Designing a nanobody against a peptidase M23 domain-containing protein

Target, a peptidase M23 domain-containing protein (possibly one domain of it): MNKPILMRFPLIGEWNTPNTPGSRIPSHGTNALGTRYAYDFLQLNWKKRGHPCYRSHVLSYLLFGVALSSCYCYGLPVYAPCDGRVVYVMDGCRERKRAWFFSDALMAFKNSRRRQNQEICEISGNAVIIQYTDTIYAAFCHLQPNSIAVAVGQYVKAGDFIGSIGHSGNSMFPHLHFQLMDSADFLHANGLPCAFAQYEVLENGQWHTVYGGIPTAQQRIRYAPVDEYV

Starting nanobody, numbered sequentially along the chain: EVQLVESGGGVVQPGGSLRLSCAASGFTVSKWIMYWYRQAAGIERELIASILTSGRTGYVDSVKGRFTISRDNSENTMYLQMNSLRAEDTGLYYCAALEHDYRTNRPPRKYWGQGTLVTVSS

The two are predicted to dock like this:
Amino acid sequence: MNKPILMRFPLIGEWNTPNTPGSRIPSHGTNALGTRYAYDFLQLNWKKRGHPCYRSHVLSYLLFGVALSSCYCYGLPVYAPCDGRVVYVMDGCRERKRAWFFSDALMAFKNSRRRQNQEICEISGNAVIIQYTDTIYAAFCHLQPNSIAVAVGQYVKAGDFIGSIGHSGNSMFPHLHFQLMDSADFLHANGLPCAFAQYEVLENGQWHTVYGGIPTAQQRIRYAPVDEYV
Amino acid sequence: EVQLVESGGGVVQPGGSLRLSCAASGFTVSKWIMYWYRQAAGIERELIASILTSGRTGYVDSVKGRFTISRDNSENTMYLQMNSLRAEDTGLYYCAALEHDYRTNRPPRKYWGQGTLVTVSS
Repeated sequence: MNKPILMRFPLIGEWNTPNTPGSRIPSHGTNALGTRYAYDFLQLNWKKRGHPCYRSHVLSYLLFGVALSSCYCYGLPVYAPCDGRVVYVMDGCRERKRAWFFSDALMAFKNSRRRQNQEICEISGNAVIIQYTDTIYAAFCHLQPNSIAVAVGQYVKAGDFIGSIGHSGNSMFPHLHFQLMDSADFLHANGLPCAFAQYEVLENGQWHTVYGGIPTAQQRIRYAPVDEYV
Repeated sequence: EVQLVESGGGVVQPGGSLRLSCAASGFTVSKWIMYWYRQAAGIERELIASILTSGRTGYVDSVKGRFTISRDNSENTMYLQMNSLRAEDTGLYYCAALEHDYRTNRPPRKYWGQGTLVTVSS
């Protein structure tokens, strides 16, 4: 029985986890690149049929794509899940200006076949890695260009702003890819199990607090930290 | 309205020092994340230093130990102290500030100054 490592929820507001270790392991269908227990977070319109992650119609998406700004989670802030030291920052990866099914699917297919060192930017996109302990690293991928607020060597506290959700790298829609792993080197890292110290789940019209939980892909979740300076 | 005005740029010899200022209006510098960026000719603007709302600072390797970011809440101004300047530090220096509220679910907005030129030459 592997005890998951507890992290502060790295986002504020309401979220879904379409890929999560709470629904399957490996959560992304592979153990490669430290992804065994990784989470994808995005926002959905829960009141609209199909629960879309963008404001425009699906037909417009299929024909023309959608602007990144129409995706509900695009640009939203990402926060440190733990105290630690920043050991990796990539902010040189360009971001496609639209989320378009056919171009994003082609890029995802091409990237899934390329595992070479020089292509990590095309997979992770803009990324940050925080070292929590000698053996535990937290990674954030697909970040928006020019949004990262931290530099290599900088110490952070849980709740500090890291950067904004984007669409860089191997991404079908704007989302946050978050994982724990045992190395700062994606190519050689093993994924580590992660649970979140506190968040809420909507069940039967009521929000219930979960402690030390692992959200599933069917759950509508939210997080609002207690802020001592308020 | 939010405004950021840089000053303190100029010409300096290698090994010299320079202090940049970023005067802010329309917000309180301690309540927002503040940044210094640098743009050399032919290169995209790069983050070189940041100061979080908590006061924790960060620096890229090329300036660590030589540059110090700070803020003065009474003057509502952020500073960049640049020591041991090198020719590669030449460029246009921008301050930036990030509006966001940890308690809201909104994309943060970044504001930019116009830049101040630093030239390091012998």

All structures and binding effects described here are computed predictions rather than measurements.

The first variant pairs T57R in CDR2 with H100L in CDR3, and predicted binding is essentially unchanged. Arginine loses the threonine's faint contact with target Q154, while leucine keeps the histidine's packing on target F161 and adds P77. The extra contact brings no net gain, so the starting design remains the running best.

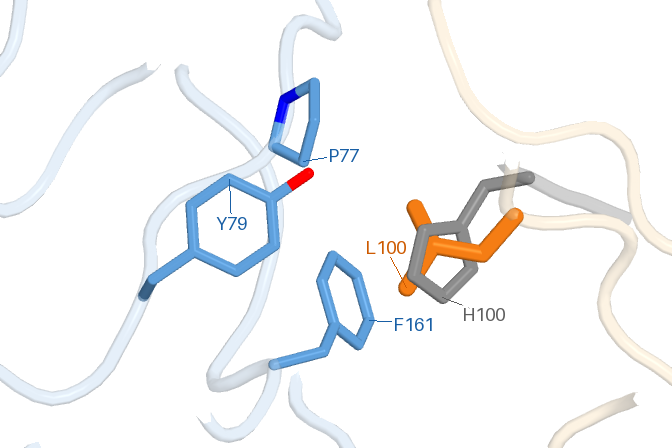
H100L beside target P77, Y79 and F161, with the old side chain gray, the new one orange and target residues blue. In every panel, a dashed line is a polar contact in that particular model; a bond that most other predictions lack is treated as absent in the text.

Y35F, in CDR1, is predicted to stabilize the complex. Either ring rests on target A149, but binder N105 now packs against target L76, and binder P108 against target P77. Removing the hydroxyl probably suits the nonpolar alanine contact and may let the binder settle closer. This variant becomes the running best.

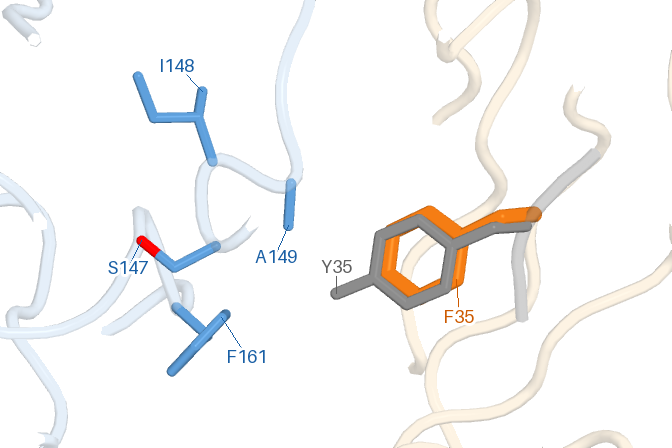
Y35F with target S147, I148, A149 and F161.

L98V with R103K, both in CDR3, is predicted to be harmless but no improvement. The shorter valine only grazes target F161, where leucine packs against it. Lysine brushes target V230, whereas arginine has no stable partner. Neither replacement is kept.

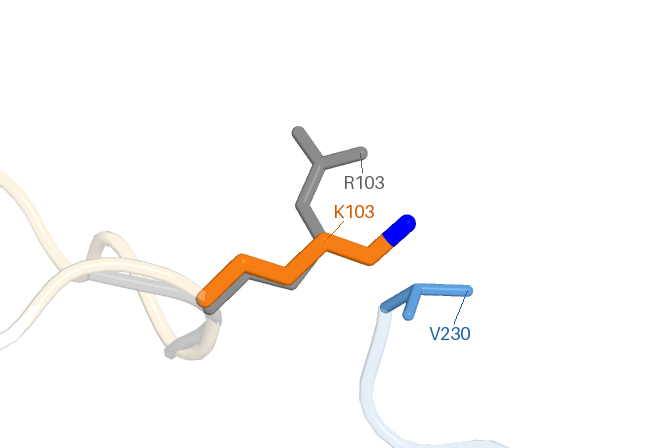
R103K with target V230.

G58I, in CDR2, is strongly disfavored by the calculation. Glycine lightly touches target A151 and Q154. Isoleucine packs against Q154, but binder L52 loses its packing on target D160, and binder R56 on target V156. The branched side chain seems to gain its own contact by displacing the rest of the loop.

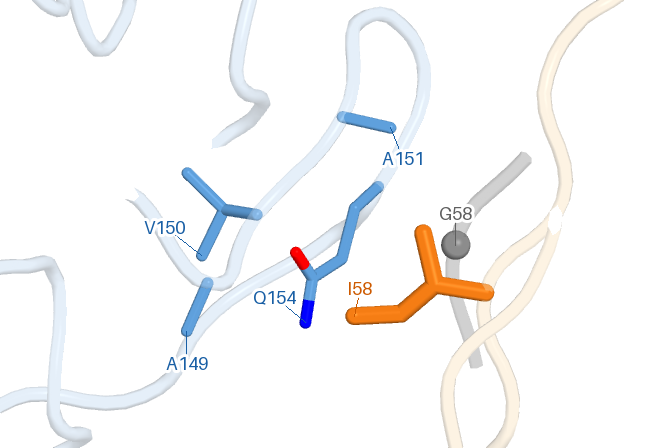
G58I with target A149, V150, A151 and Q154.

The CDR3 pair L98Y and R106D is predicted to destabilize the complex severely. In the running best, L98 lies against target F161 and R106 skims target L76 and P77. The variant cannot be placed reliably on the target. Tyrosine may be too large for the leucine's space, but the charge reversal could also be responsible.

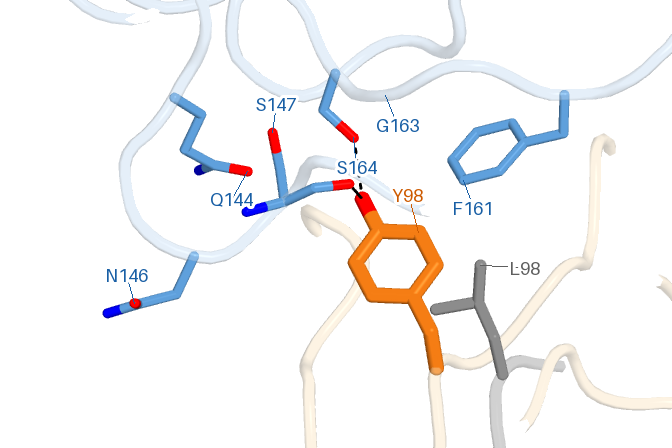
L98Y with target Q144, N146, S147 and F161.

With K110S, in CDR3, predicted binding is greatly reduced. Lysine donates a hydrogen bond to the backbone of target N146, and with serine no dependable bound arrangement emerges. Serine is presumably too short to span that gap, though the lost charge may also matter.

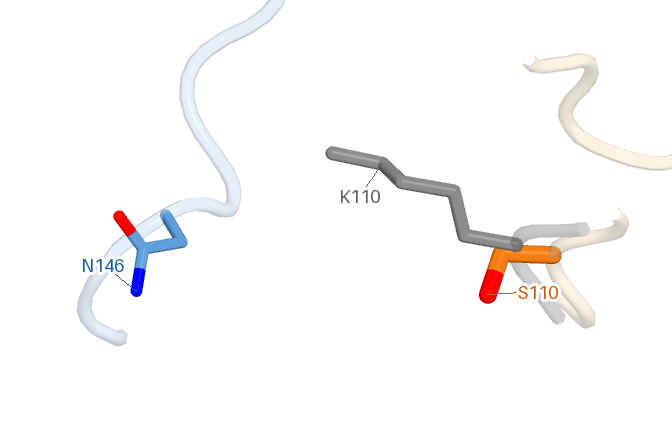
K110S with target N146.

Combining L52H in CDR2 with R103K is predicted to be harmful. Histidine retains little of the leucine's packing on target D160, binder R56 slips off target V156, and neither residue at 103 holds a lasting contact. Since R103K also appears in a neutral variant, the more polar ring at 52 is the likelier cause.

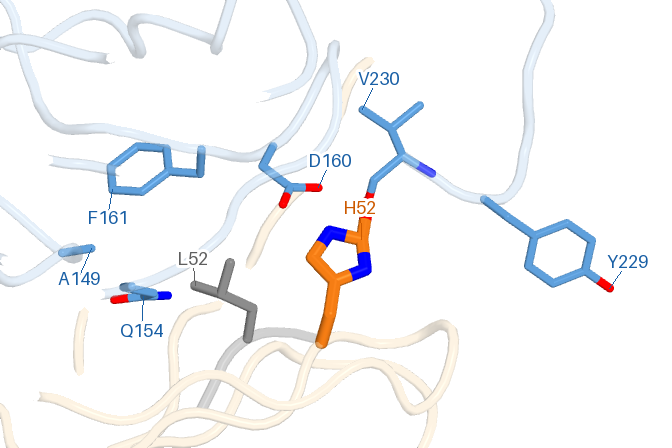
L52H with target A149, Q154, D160 and F161.

Y59W, in CDR2, is disfavored by the calculation. Both rings make only glancing contact with target A151 and V152, so the contacts do not explain the loss.

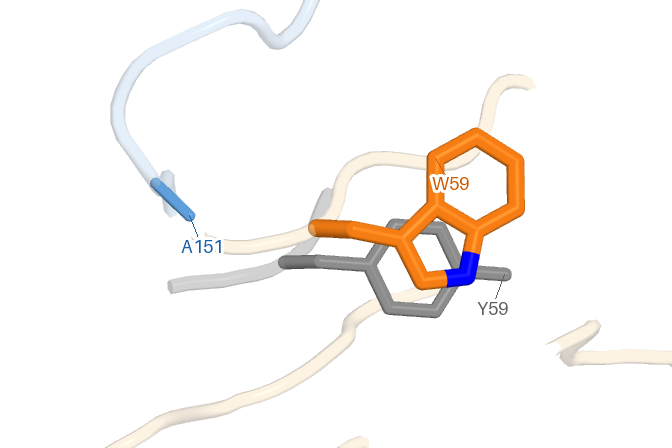
Y59W with target A151.

With T53I and R56G together in CDR2, predicted binding is improved. Isoleucine packs against target Y229, where threonine has no regular partner. Removing the arginine gives up a salt bridge to target D160, a hydrogen bond to the Y155 backbone and packing along Y155 to K157. In exchange, the glycine backbone hydrogen-bonds to target Q154, binder L52 gains target V150 and Q154, and binder S54 meets target K157. A closer-fitting loop and a new hydrophobic contact may outweigh the salt bridge, although the two effects cannot be separated. Both replacements join Y35F in the running best.

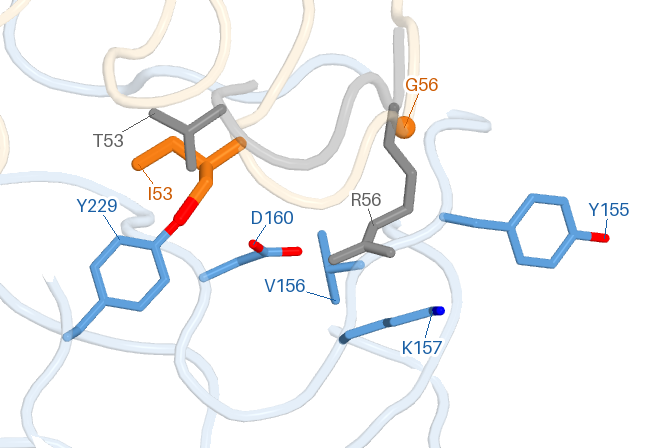
R56G and T53I with target Y155, V156, K157, D160 and Y229.

Y59L in CDR2 with N105V in CDR3 is favored by the calculation. Leucine, like tyrosine, only brushes target A151 and V152. Valine loses the asparagine's hydrogen bond to the backbone of target I12 but still packs against I12 and L76. A nonpolar side chain plausibly suits that aliphatic pair, yet either replacement could supply the gain. Both are carried forward.

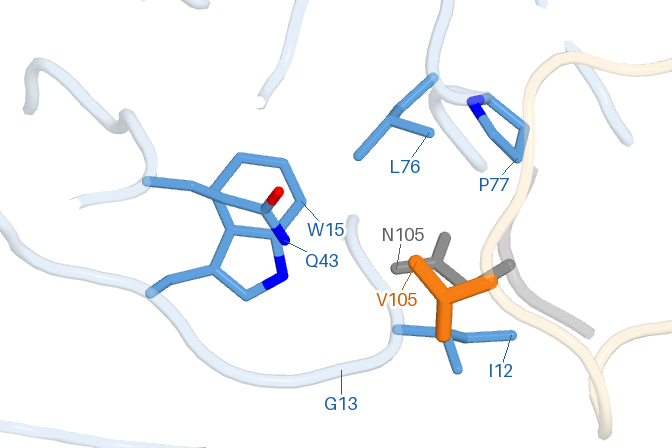
N105V with target I12, G13, L76 and P77.

S50M with G58L, both in CDR2, is predicted to be very harmful. Serine hydrogen-bonds to target Q154 and the A149 backbone, and glycine lies close to target A151 and Q154. The variant has no trustworthy binding geometry. Methionine cannot replace the hydroxyl's bonds, and leucine may crowd the loop as isoleucine appears to at 58.

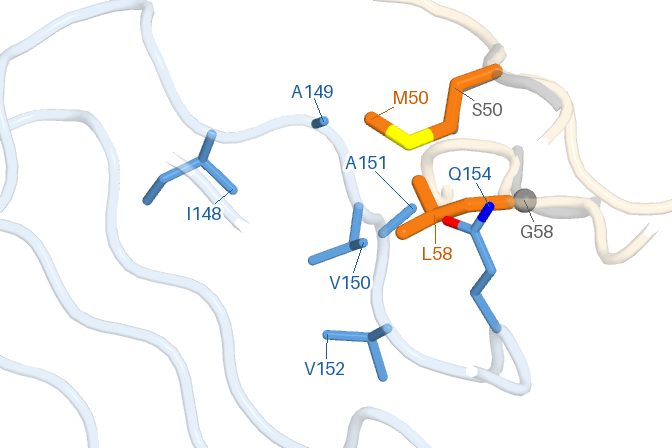
S50M and G58L laid onto the running best's pose, with target A149, A151 and Q154.

S54R in CDR2 with P107N in CDR3 is predicted to destabilize the complex greatly. Serine packs against target K157 and hydrogen-bonds to D160 through both backbone and side chain. Arginine substitutes a salt bridge to D160 and a bond to the target A158 backbone. Asparagine loosens the proline's packing on target G75 and L76, and binder V105 also loses L76. A new hydrogen bond from binder H100 to target Y79 does not compensate, suggesting that close fit at one or both sites matters more.

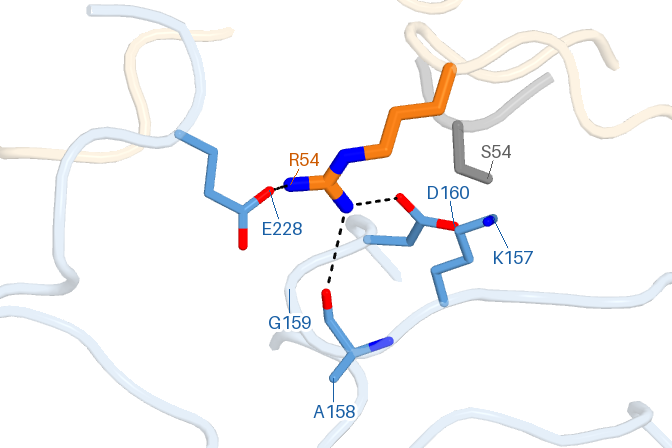
S54R with target K157, A158, G159 and D160.

For Y102V with K110Y, both in CDR3, predicted binding is reduced. Y102 spreads across target I12, P225, Y229 and V230, while valine reaches only I12 and E228. K110, by now just grazing target N146, gives way to a tyrosine that skims target S147 and F161, and binder L47 gains packing on target A149. Losing the broad ring at 102 is a plausible cause, though it is not tested alone.

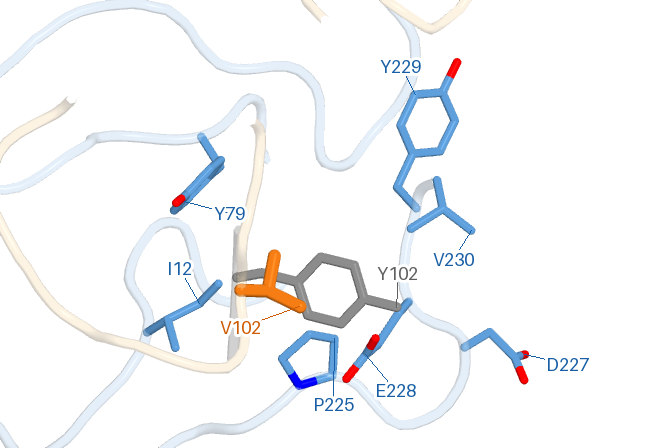
Y102V with target I12, P225, E228, Y229 and V230.

The calculation strongly disfavors the CDR2 pair L52N and L59Q. Asparagine trades the leucine's packing on target V150, Q154, V156 and D160 for hydrogen bonds to D160 and the Y155 backbone. Position 59 keeps its light contacts, but binder framework residue K64 loses its bond to the target V152 backbone. The new polar bonds may not repay the cost of shedding water and losing hydrophobic packing.

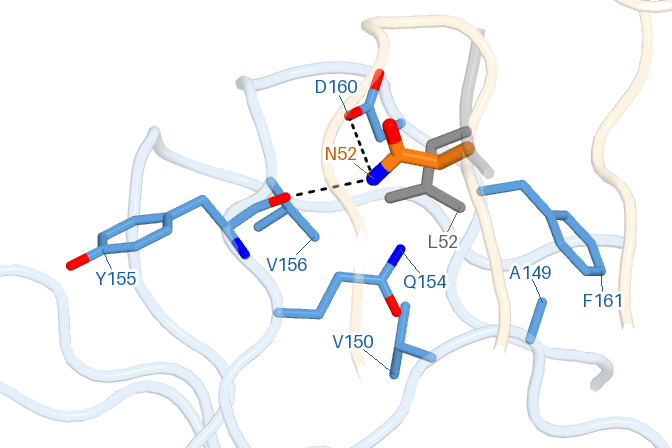
L52N with target V150, Q154, Y155, V156 and D160.

L52E with P107G sharply reduces predicted binding. The leucine's contacts around target V156 and the proline's on target G75 and L76 give way to a complex too uncertain to interpret. Glutamate would bring a negative charge beside target D160, and glycine would make CDR3 more flexible, so either may contribute.

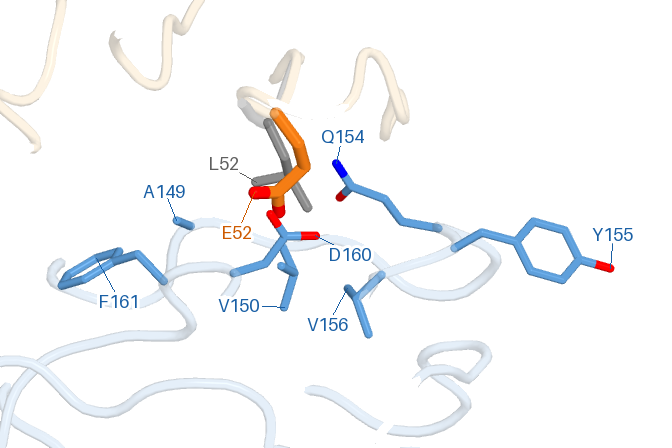
L52E laid onto the running best's pose, with target V150, Q154, V156 and D160.

R103G with V105R, both in CDR3, is predicted to destabilize the complex. Position 103 exchanges faint contacts with target D227 and V230 for one with I12. Arginine at 105 merely brushes target E14 and L76, where valine sits against I12 and L76. Binder K110 regains its bond to the target N146 backbone, but the lost nonpolar packing may count for more.

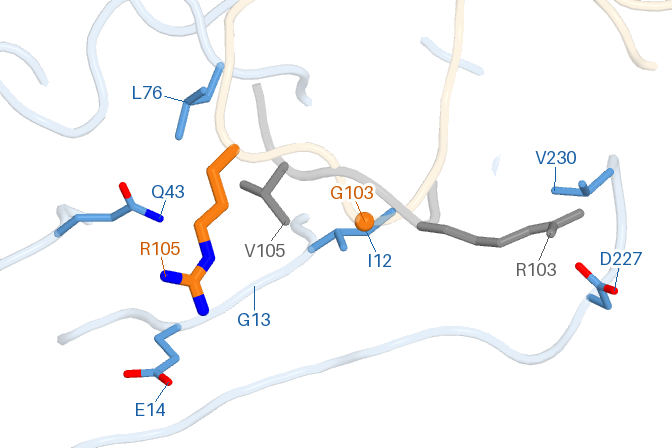
V105R and R103G with target I12, E14, L76, D227 and V230.

L59W, in CDR2, is predicted to be very harmful. Tryptophan touches target A151 and V152 as lightly as leucine does, but binder K64 loses its hydrogen bond to the V152 backbone. Together with Y59W, this suggests that the large ring disturbs its surroundings without adding useful contact.

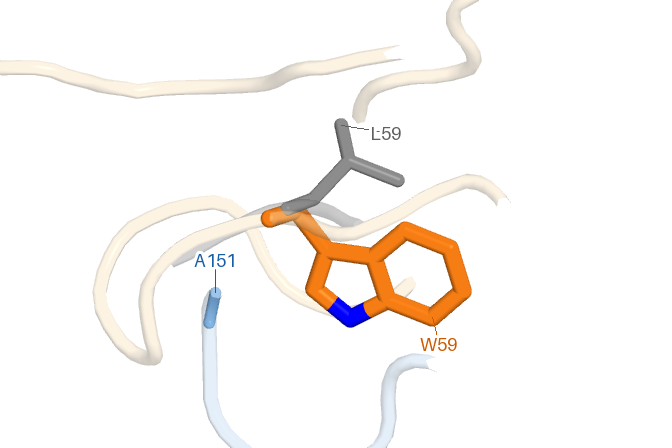
L59W with target A151.

The best design overall carries Y35F, T53I, R56G, Y59L and N105V. Its interface is modelled with confidence, and its predicted binding is greatly improved over the start.

Final nanobody: EVQLVESGGGVVQPGGSLRLSCAASGFTVSKWIMFWYRQAAGIERELIASILISGGTGLVDSVKGRFTISRDNSENTMYLQMNSLRAEDTGLYYCAALEHDYRTVRPPRKYWGQGTLVTVSS

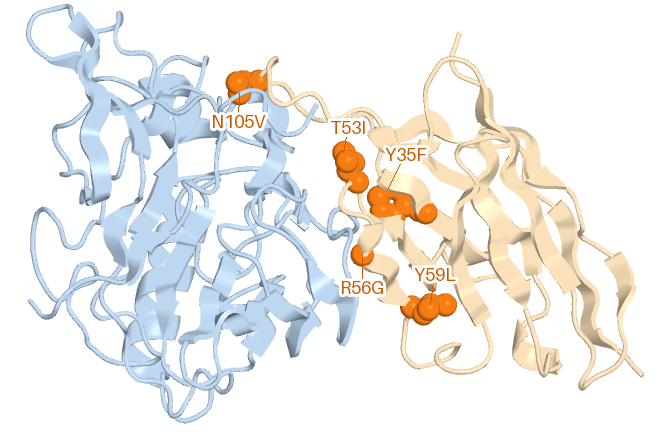
The final complex, with the target pale blue, the binder pale orange and side chains that differ from the start as orange spheres.

The predictions favor a binder whose CDR2 lies close along target A149 to D160. Hydrophobic L52 supplies the packing, small S50, S54 and G56 supply hydrogen bonds, and framework K64 reaches the target V152 backbone. Glycine is preferred at binder position 58. In CDR1, phenylalanine is favored over tyrosine at 35, against target A149. Binder I53 with G56, and L59 with V105, are supported only as pairs.

Elsewhere the predictions favor mostly nonpolar and aromatic packing: binder I33, L98 and P108 around target F161, binder H100 on target Y79, binder V105 and P107 over target I12, G75 and L76, and the broad ring of binder Y102 between target I12 and the target's C-terminal tail. Lysine is best kept at binder position 110.

The single replacements that the calculation warns against are isoleucine at 58, tryptophan at 59 and serine at 110. Paired variants also argue, less directly, against polar or charged residues at 52, bulk at 50, 54 or 98, a small residue at 102, arginine at 105 and loss of proline at 107. On this target, a new hydrogen bond or salt bridge is not expected to help when it comes at the expense of close packing.